Client: Which surface does my nanobody cover on this archaeal thioredoxin-like fold domain-containing protein?

The target: MHNAKISSHRLPHVPHRLELFISNCPLCRKTRAMIELGKCAGCSFTIHDLSKNFYAVEELVKKYQIRSVPTLIIDGKIKIEGVPTFTFICDENLYRILEEKYAFNP

The starting binder: QVQLVESGGGSAQPGGSLRLSCAVSGSGFSIIYAGWFRQAPGKQRELVARINRADDSTNYADSVKGRFTISRDNGWNTVYLQSNSLKPEDSAVYYCNVFAYIYRTGLAKFYWGQGTQVTVSS

This is the structural model for those sequences.
Amino acid sequence: MHNAKISSHRLPHVPHRLELFISNCPLCRKTRAMIELGKCAGCSFTIHDLSKNFYAVEELVKKYQIRSVPTLIIDGKIKIEGVPTFTFICDENLYRILEEKYAFNP
Amino acid sequence: QVQLVESGGGSAQPGGSLRLSCAVSGSGFSIIYAGWFRQAPGKQRELVARINRADDSTNYADSVKGRFTISRDNGWNTVYLQSNSLKPEDSAVYYCNVFAYIYRTGLAKFYWGQGTQVTVSS
Repeated sequence: MHNAKISSHRLPHVPHRLELFISNCPLCRKTRAMIELGKCAGCSFTIHDLSKNFYAVEELVKKYQIRSVPTLIIDGKIKIEGVPTFTFICDENLYRILEEKYAFNP
Repeated sequence: QVQLVESGGGSAQPGGSLRLSCAVSGSGFSIIYAGWFRQAPGKQRELVARINRADDSTNYADSVKGRFTISRDNGWNTVYLQSNSLKPEDSAVYYCNVFAYIYRTGLAKFYWGQGTQVTVSS
């Protein structure tokens, strides 16, 4: 039985798939830098640049209903629009909170 | 704020042509790209054509390649879709779309027009 009181600082991190939708904008650069600094070493991080690779990203823009950039998609199920208002860190409690707050159905 | 107004829709015979226009107005933004989408009854909205402001590169749906041409005026105040060799399958509501940087917020956002009907008789 899972115990919610167990310290999250020592839980093994789970590899997460991070997809950041950007264009050439200052807030996109800020958000990219934030995620690069805070992501776990085992996470994948993919940049989808709407100003460059239209064919490569068009189906994903439709799938995730991307309305603005920057937008971060985590594990295909969490969508964060705009610059994150939290410190992005490698901490499984963060990912649990993000799923509770920002879950979406593609 | 960005405002988009489409015009140029209407009826055509098979093999005919229509020229769609999208008037782009407002202030405080910089266009990244503009495009045309369409939606037929019972279908999802689909990309028809897109043009990138930086280098005028274009993308077309396979179903319209060689028949449709997206273009713009020098000031990007109007974006056009020249629709030639029209088929009944091209009948749909056509929507202008702009992806733009908004200076005040620093975000880039998608904007949509109200749509213009294109009907090609069978």

Consultant: It covers a patch of helices and loops with exposed aromatic and aliphatic side chains. All structures and binding outcomes here are computed, not measured. Numbering runs sequentially along each chain, without an antibody scheme.

Client: Binder Phe110, in CDR3, touches target Leu50, Val61, Ile66 and Arg67, and shares a backbone hydrogen bond with Arg67. Does leucine in place of Phe110 gain or lose affinity?

Consultant: Predicted affinity falls sharply, and no reliable pose emerges. In this starting design, the ring may be needed to fill that hydrophobic patch.

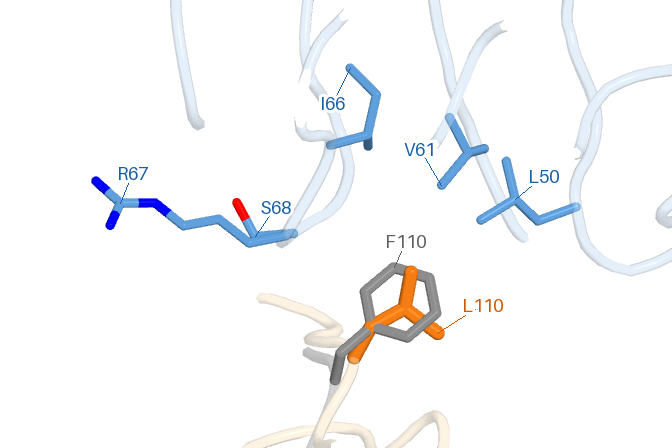
Leucine (orange) replaces Phe110 (gray) near target Leu50, Val61, Ile66 and Arg67 (blue). These views use one predicted model apiece and draw its polar contacts as dashes; the text goes by what most predictions agree on, which may be fewer bonds.

Client: Would tyrosine in place of that same Phe110 loosen the grip?

Consultant: Yes, greatly, in the prediction, and the pose is again uncertain. The added hydroxyl probably suits those nonpolar neighbours poorly.

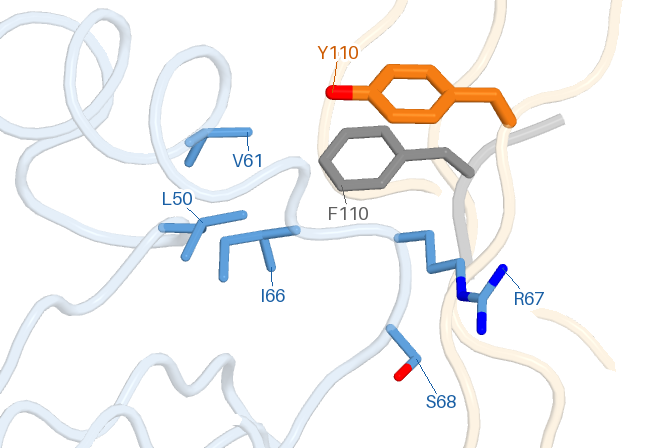
Tyrosine replaces Phe110 near target Leu50, Val61, Ile66 and Arg67.

Client: Binder Asn59, in CDR2, contacts target Phe54 and Tyr55. How does tyrosine in place of Asn59 change engagement?

Consultant: Predicted engagement is about the same, so asparagine stays. The ring touches only target Tyr55, perhaps trading one contact for another.

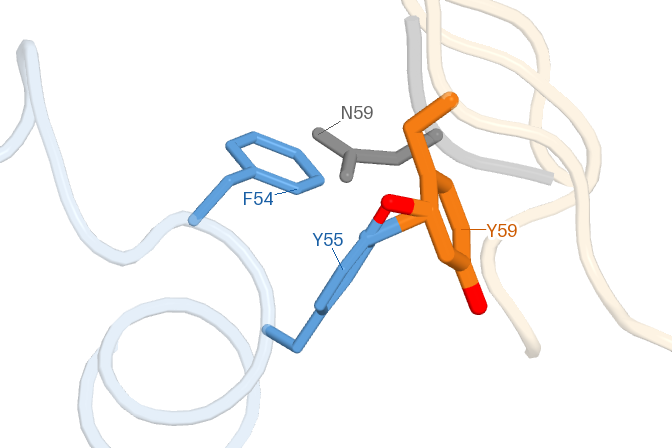
Tyrosine replaces Asn59 near target Phe54 and Tyr55.

Client: Binder Asn52, also in CDR2, has no lasting target contact. Does proline in place of Asn52 gain or lose affinity?

Consultant: Neither, by the prediction, and the edit is dropped. Proline makes no consistent contact either, which probably explains the indifference.

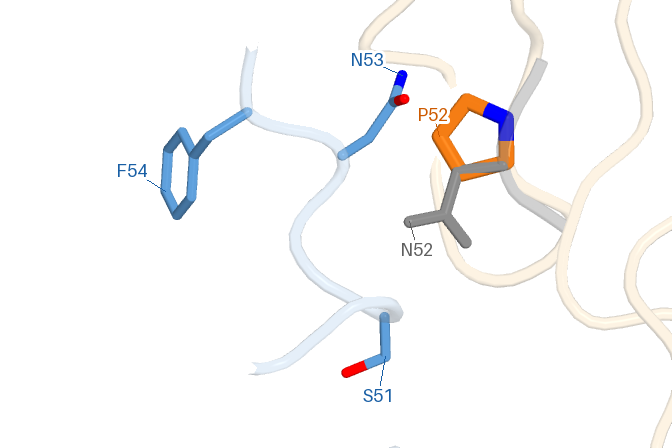
Proline replaces Asn52 near target Ser51, Asn53 and Phe54.

Client: Binder Arg50, in CDR2, lies against target Phe54. Would aspartate in place of Arg50 loosen the grip?

Consultant: Yes, the modelled grip is far looser, with no dependable pose. Aspartate is probably too short to cover the ring, and target Glu58 may repel it.

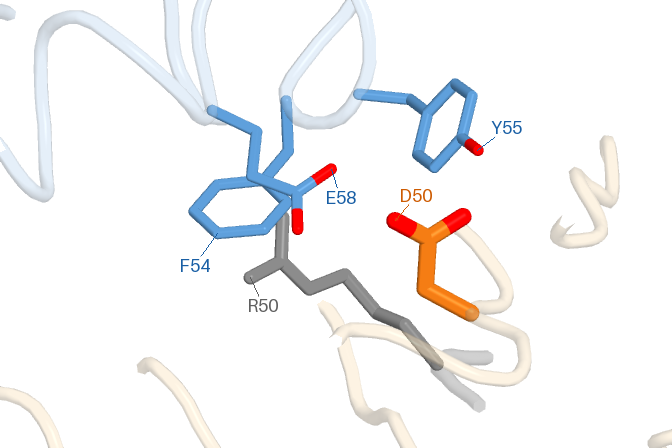
Aspartate replaces Arg50 near target Phe54, Tyr55 and Glu58.

Client: Binder Tyr33, in CDR1, rests on target Leu50 and Phe54. How does asparagine in place of Tyr33 change engagement?

Consultant: It strengthens predicted engagement, and this mutant becomes the running best. The amide hydrogen-bonds to the backbone of target Leu50, apparently worth more than the ring's packing.

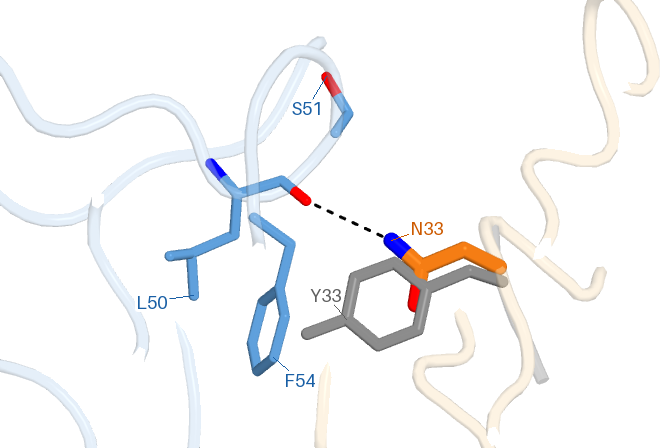
Asparagine replaces Tyr33 near target Leu50, Ser51 and Phe54.

Client: Binder Phe110 now touches target Phe54 as well as its earlier partners. Does proline in place of Phe110 gain or lose affinity against the running best?

Consultant: It loses a great deal of predicted affinity and finds no credible pose. Proline lacks a backbone NH and constrains the chain, which may disrupt pairing with target Arg67.

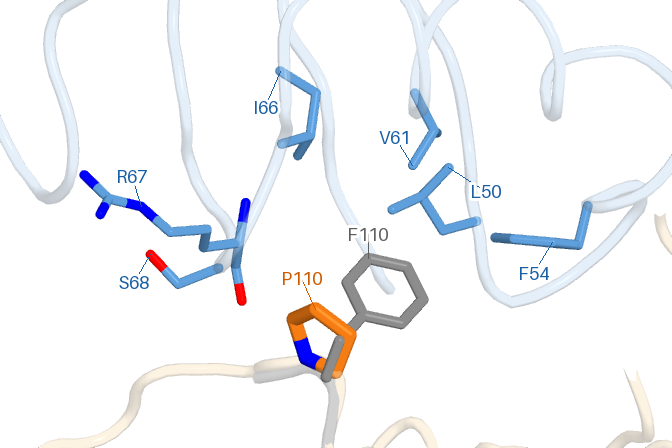
Proline replaces Phe110, overlaid on the earlier design's pose, near target Leu50, Phe54, Val61 and Arg67.

Client: Binder Asn33 bonds to the backbone of target Leu50. Would glycine in place of Asn33 loosen the grip?

Consultant: Yes, the computed grip loosens drastically. Glycine keeps no stable contact, presumably because it can supply neither the side-chain bond nor packing.

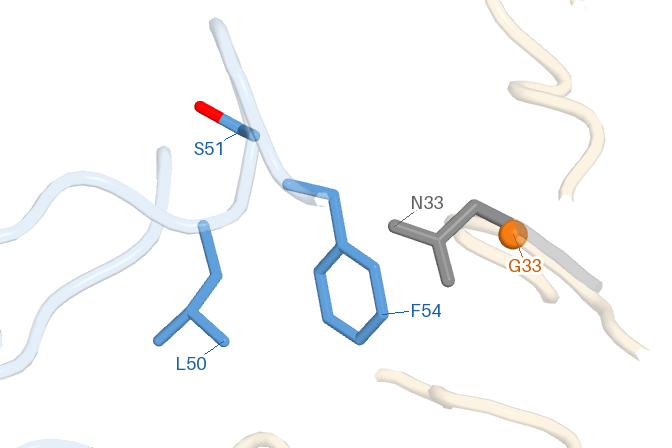
Glycine replaces Asn33 near target Leu50, Ser51 and Phe54.

Client: Binder Phe99, in CDR3, sits against target Ser23, Leu50 and Val69. How does tyrosine in place of Phe99 change engagement?

Consultant: Predicted engagement is far weaker, and the pose is unresolved. This largely nonpolar spot may have no room for a hydroxyl.

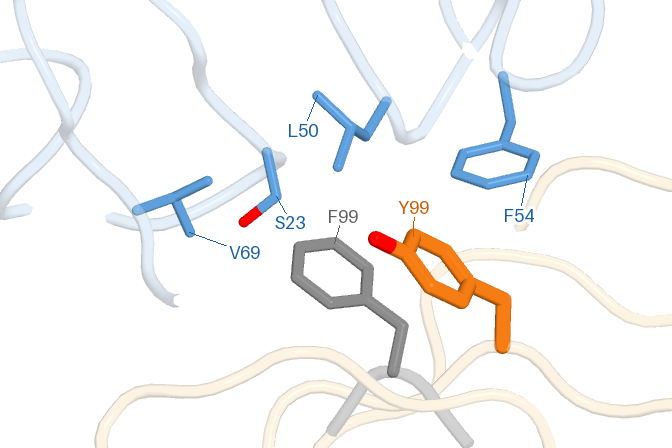
Tyrosine replaces Phe99 near target Ser23, Leu50, Phe54 and Val69.

Client: In the running best, binder Asn59 touches only target Tyr55. Does tyrosine in place of Asn59 gain or lose affinity here?

Consultant: It gains predicted affinity and is carried forward. Its ring meets target Tyr55, plausibly offering a broader face. With binder Asn33 present, there is no Phe54 contact for this position to give up, which may explain why the edit now helps.

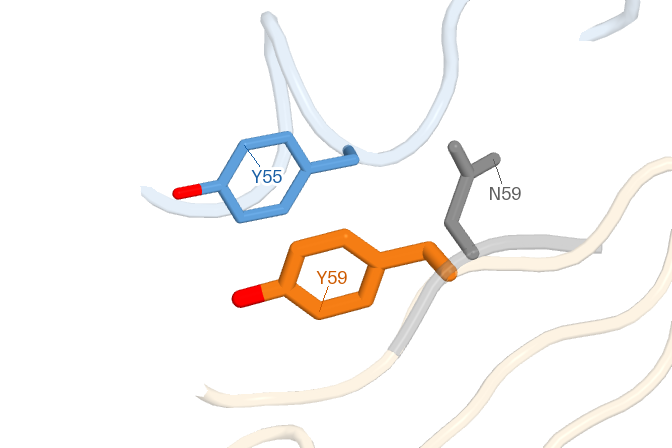
Tyrosine replaces Asn59 beside target Tyr55.

Client: Would valine in place of Asn33, the binder's link to target Leu50, loosen the grip?

Consultant: Yes, severely, in the prediction, leaving no trustworthy pose. Valine's side chain cannot hydrogen-bond and probably cannot reach far enough to pack as tyrosine does.

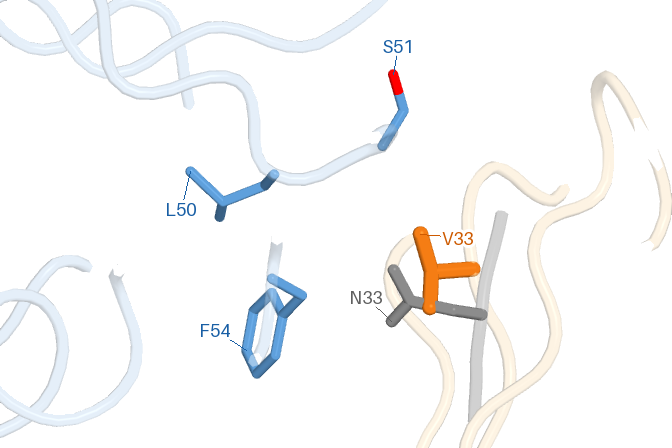
Valine replaces Asn33 near target Leu50, Ser51 and Phe54.

Client: Binder Tyr59 leans on target Tyr55. How does isoleucine in place of Tyr59 change engagement?

Consultant: It weakens predicted engagement. Isoleucine touches target Phe54 and Tyr55, but binder framework residues Phe37 and Leu47 lose contact with Phe54. The branched side chain may disturb how the binder seats there.

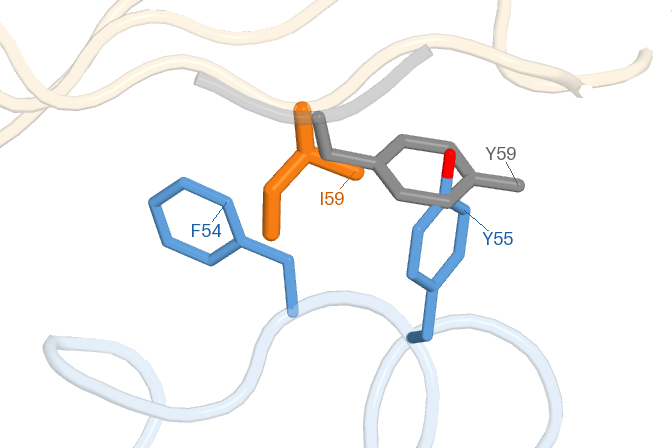
Isoleucine replaces Tyr59 near target Phe54 and Tyr55.

Client: Binder Ala108, in CDR3, shares a backbone hydrogen bond with target Val69. Does serine in place of Ala108 gain or lose affinity?

Consultant: Predicted affinity rises, giving a new running best. Serine keeps that bond and adds one to target Ser23, probably securing the loop with little extra bulk.

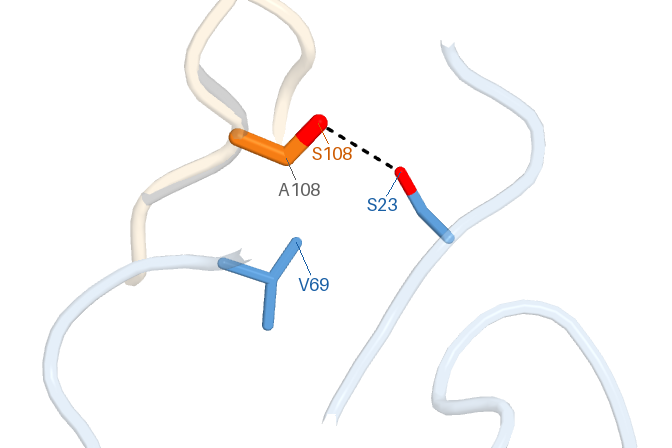
Serine replaces Ala108 near target Ser23 and Val69.

Client: Binder Arg50 still rests on target Phe54. Would phenylalanine in place of Arg50 loosen the grip?

Consultant: Yes, the expected grip is much looser. Phenylalanine also touches target Phe54, so contacts alone don't explain it. Arginine's charge or flexible reach may matter.

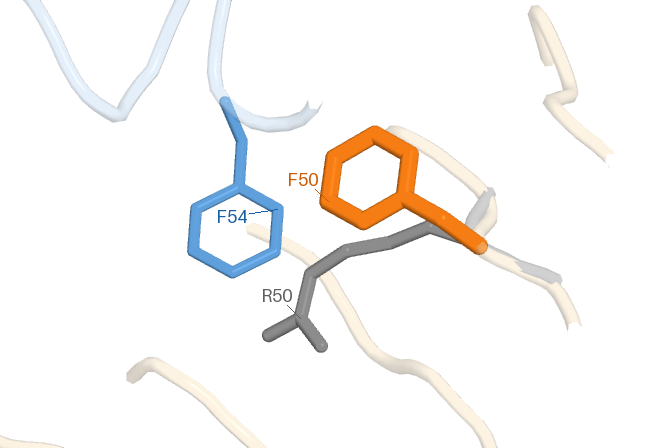
Phenylalanine replaces Arg50 beside target Phe54.

Client: How does arginine in place of Tyr59, the binder's partner for target Tyr55, change engagement?

Consultant: Modelled engagement weakens greatly. Arginine still reaches target Tyr55, but binder Leu47 comes away from target Phe54. As with isoleucine, the cost may lie in disturbed packing nearby.

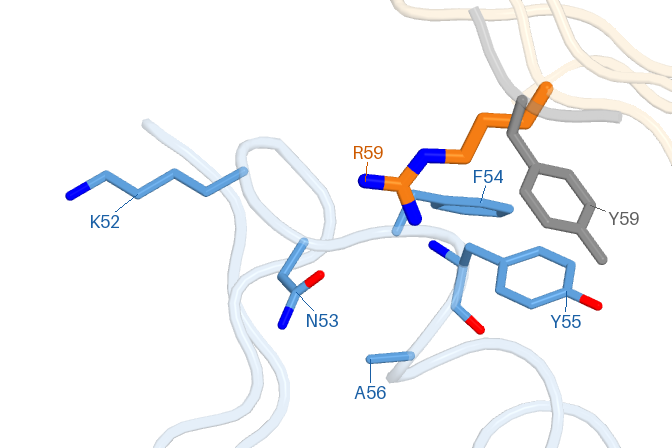
Arginine replaces Tyr59 near target Lys52 through Ala56.

Client: Binder Phe110 still contacts target Leu50, Phe54, Val61, Ile66 and Arg67. Does tyrosine in place of Phe110 gain or lose affinity now?

Consultant: Predicted affinity drops steeply. Tyrosine keeps the backbone bond but loses target Phe54 and Ile66, while binder Tyr101 picks up target Pro26. The hydroxyl may push the ring out of position.

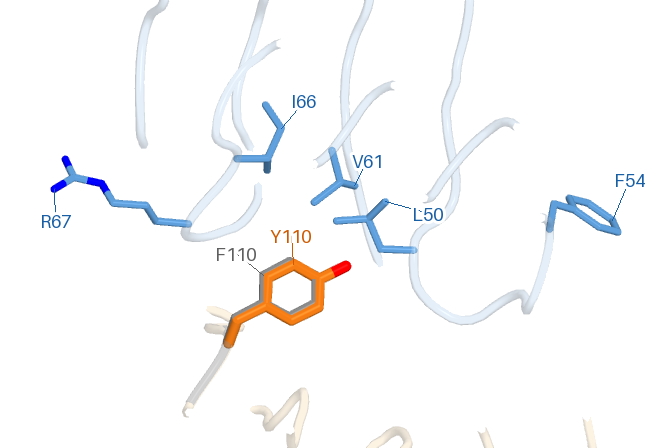
Tyrosine replaces Phe110 near target Leu50, Phe54, Val61, Ile66 and Arg67.

Client: Binder Ser108 bonds to target Ser23 and Val69. Would proline in place of Ser108 loosen the grip?

Consultant: Yes, by a wide margin in the prediction. Proline keeps the backbone bond and touches target Cys25 and Val69, and binder Leu107 meets target Leu27. That packing apparently cannot offset losing the Ser23 bond and stiffening the loop.

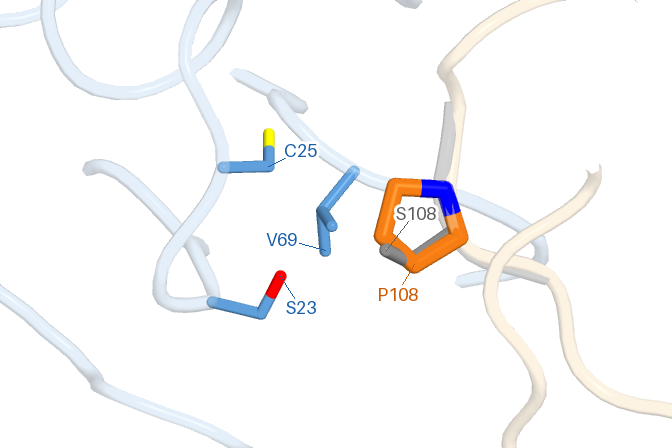
Proline replaces Ser108 near target Ser23, Cys25 and Val69.

Client: With binder Phe110 spanning that same patch, how does leucine in place of Phe110 change the running best's engagement?

Consultant: It strengthens predicted engagement and is kept, despite its heavy cost in the starting design. Leucine retains the backbone bond to target Arg67 and packs only against target Phe54, so the contacts don't explain the gain. The three retained edits may together steady the binder enough to suit a smaller side chain, but none can be singled out.

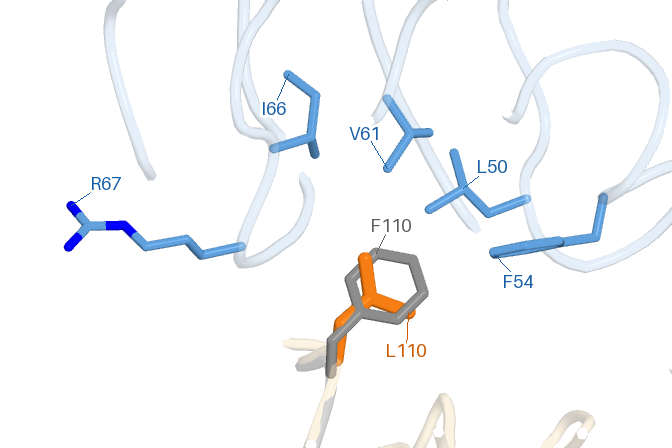
Leucine replaces Phe110 near target Leu50, Phe54, Val61, Ile66 and Arg67.

Client: Which design is best overall?

Consultant: That mutant, carrying Asn33, Tyr59, Ser108 and Leu110. It is predicted to bind far better than the start, with a confidently modelled interface.

Its sequence: QVQLVESGGGSAQPGGSLRLSCAVSGSGFSIINAGWFRQAPGKQRELVARINRADDSTYYADSVKGRFTISRDNGWNTVYLQSNSLKPEDSAVYYCNVFAYIYRTGLSKLYWGQGTQVTVSS

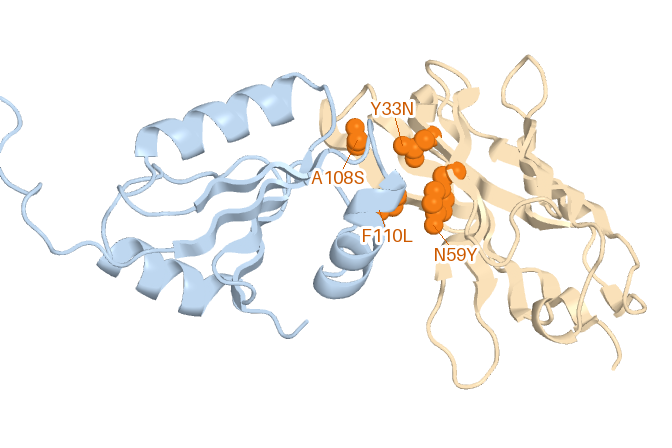
The final complex shows the target in pale blue, the binder in pale orange and the changed side chains as orange spheres.

Client: What does this target want from a binder?

Consultant: The predictions favor nonpolar and aromatic packing anchored by well-placed hydrogen bonds. Binder Phe37, Leu47, Arg50 and Leu110 gather around target Phe54, Tyr59 covers target Tyr55, and Phe99 meets target Leu50 and Val69. Compact polar side chains suit binder positions 33 and 108, with asparagine bonding to target Leu50's backbone and serine to target Ser23. The CDR3 backbone pairs with target Arg67 and Val69.

In the binder, the predictions disfavor tyrosine at 99 or 110, proline at 108 or 110, glycine or valine at 33, aspartate or phenylalanine at 50, and isoleucine or arginine at 59. Context matters too: tyrosine at 59 is favored once Asn33 is present, and leucine at 110 only in the design carrying the other three edits.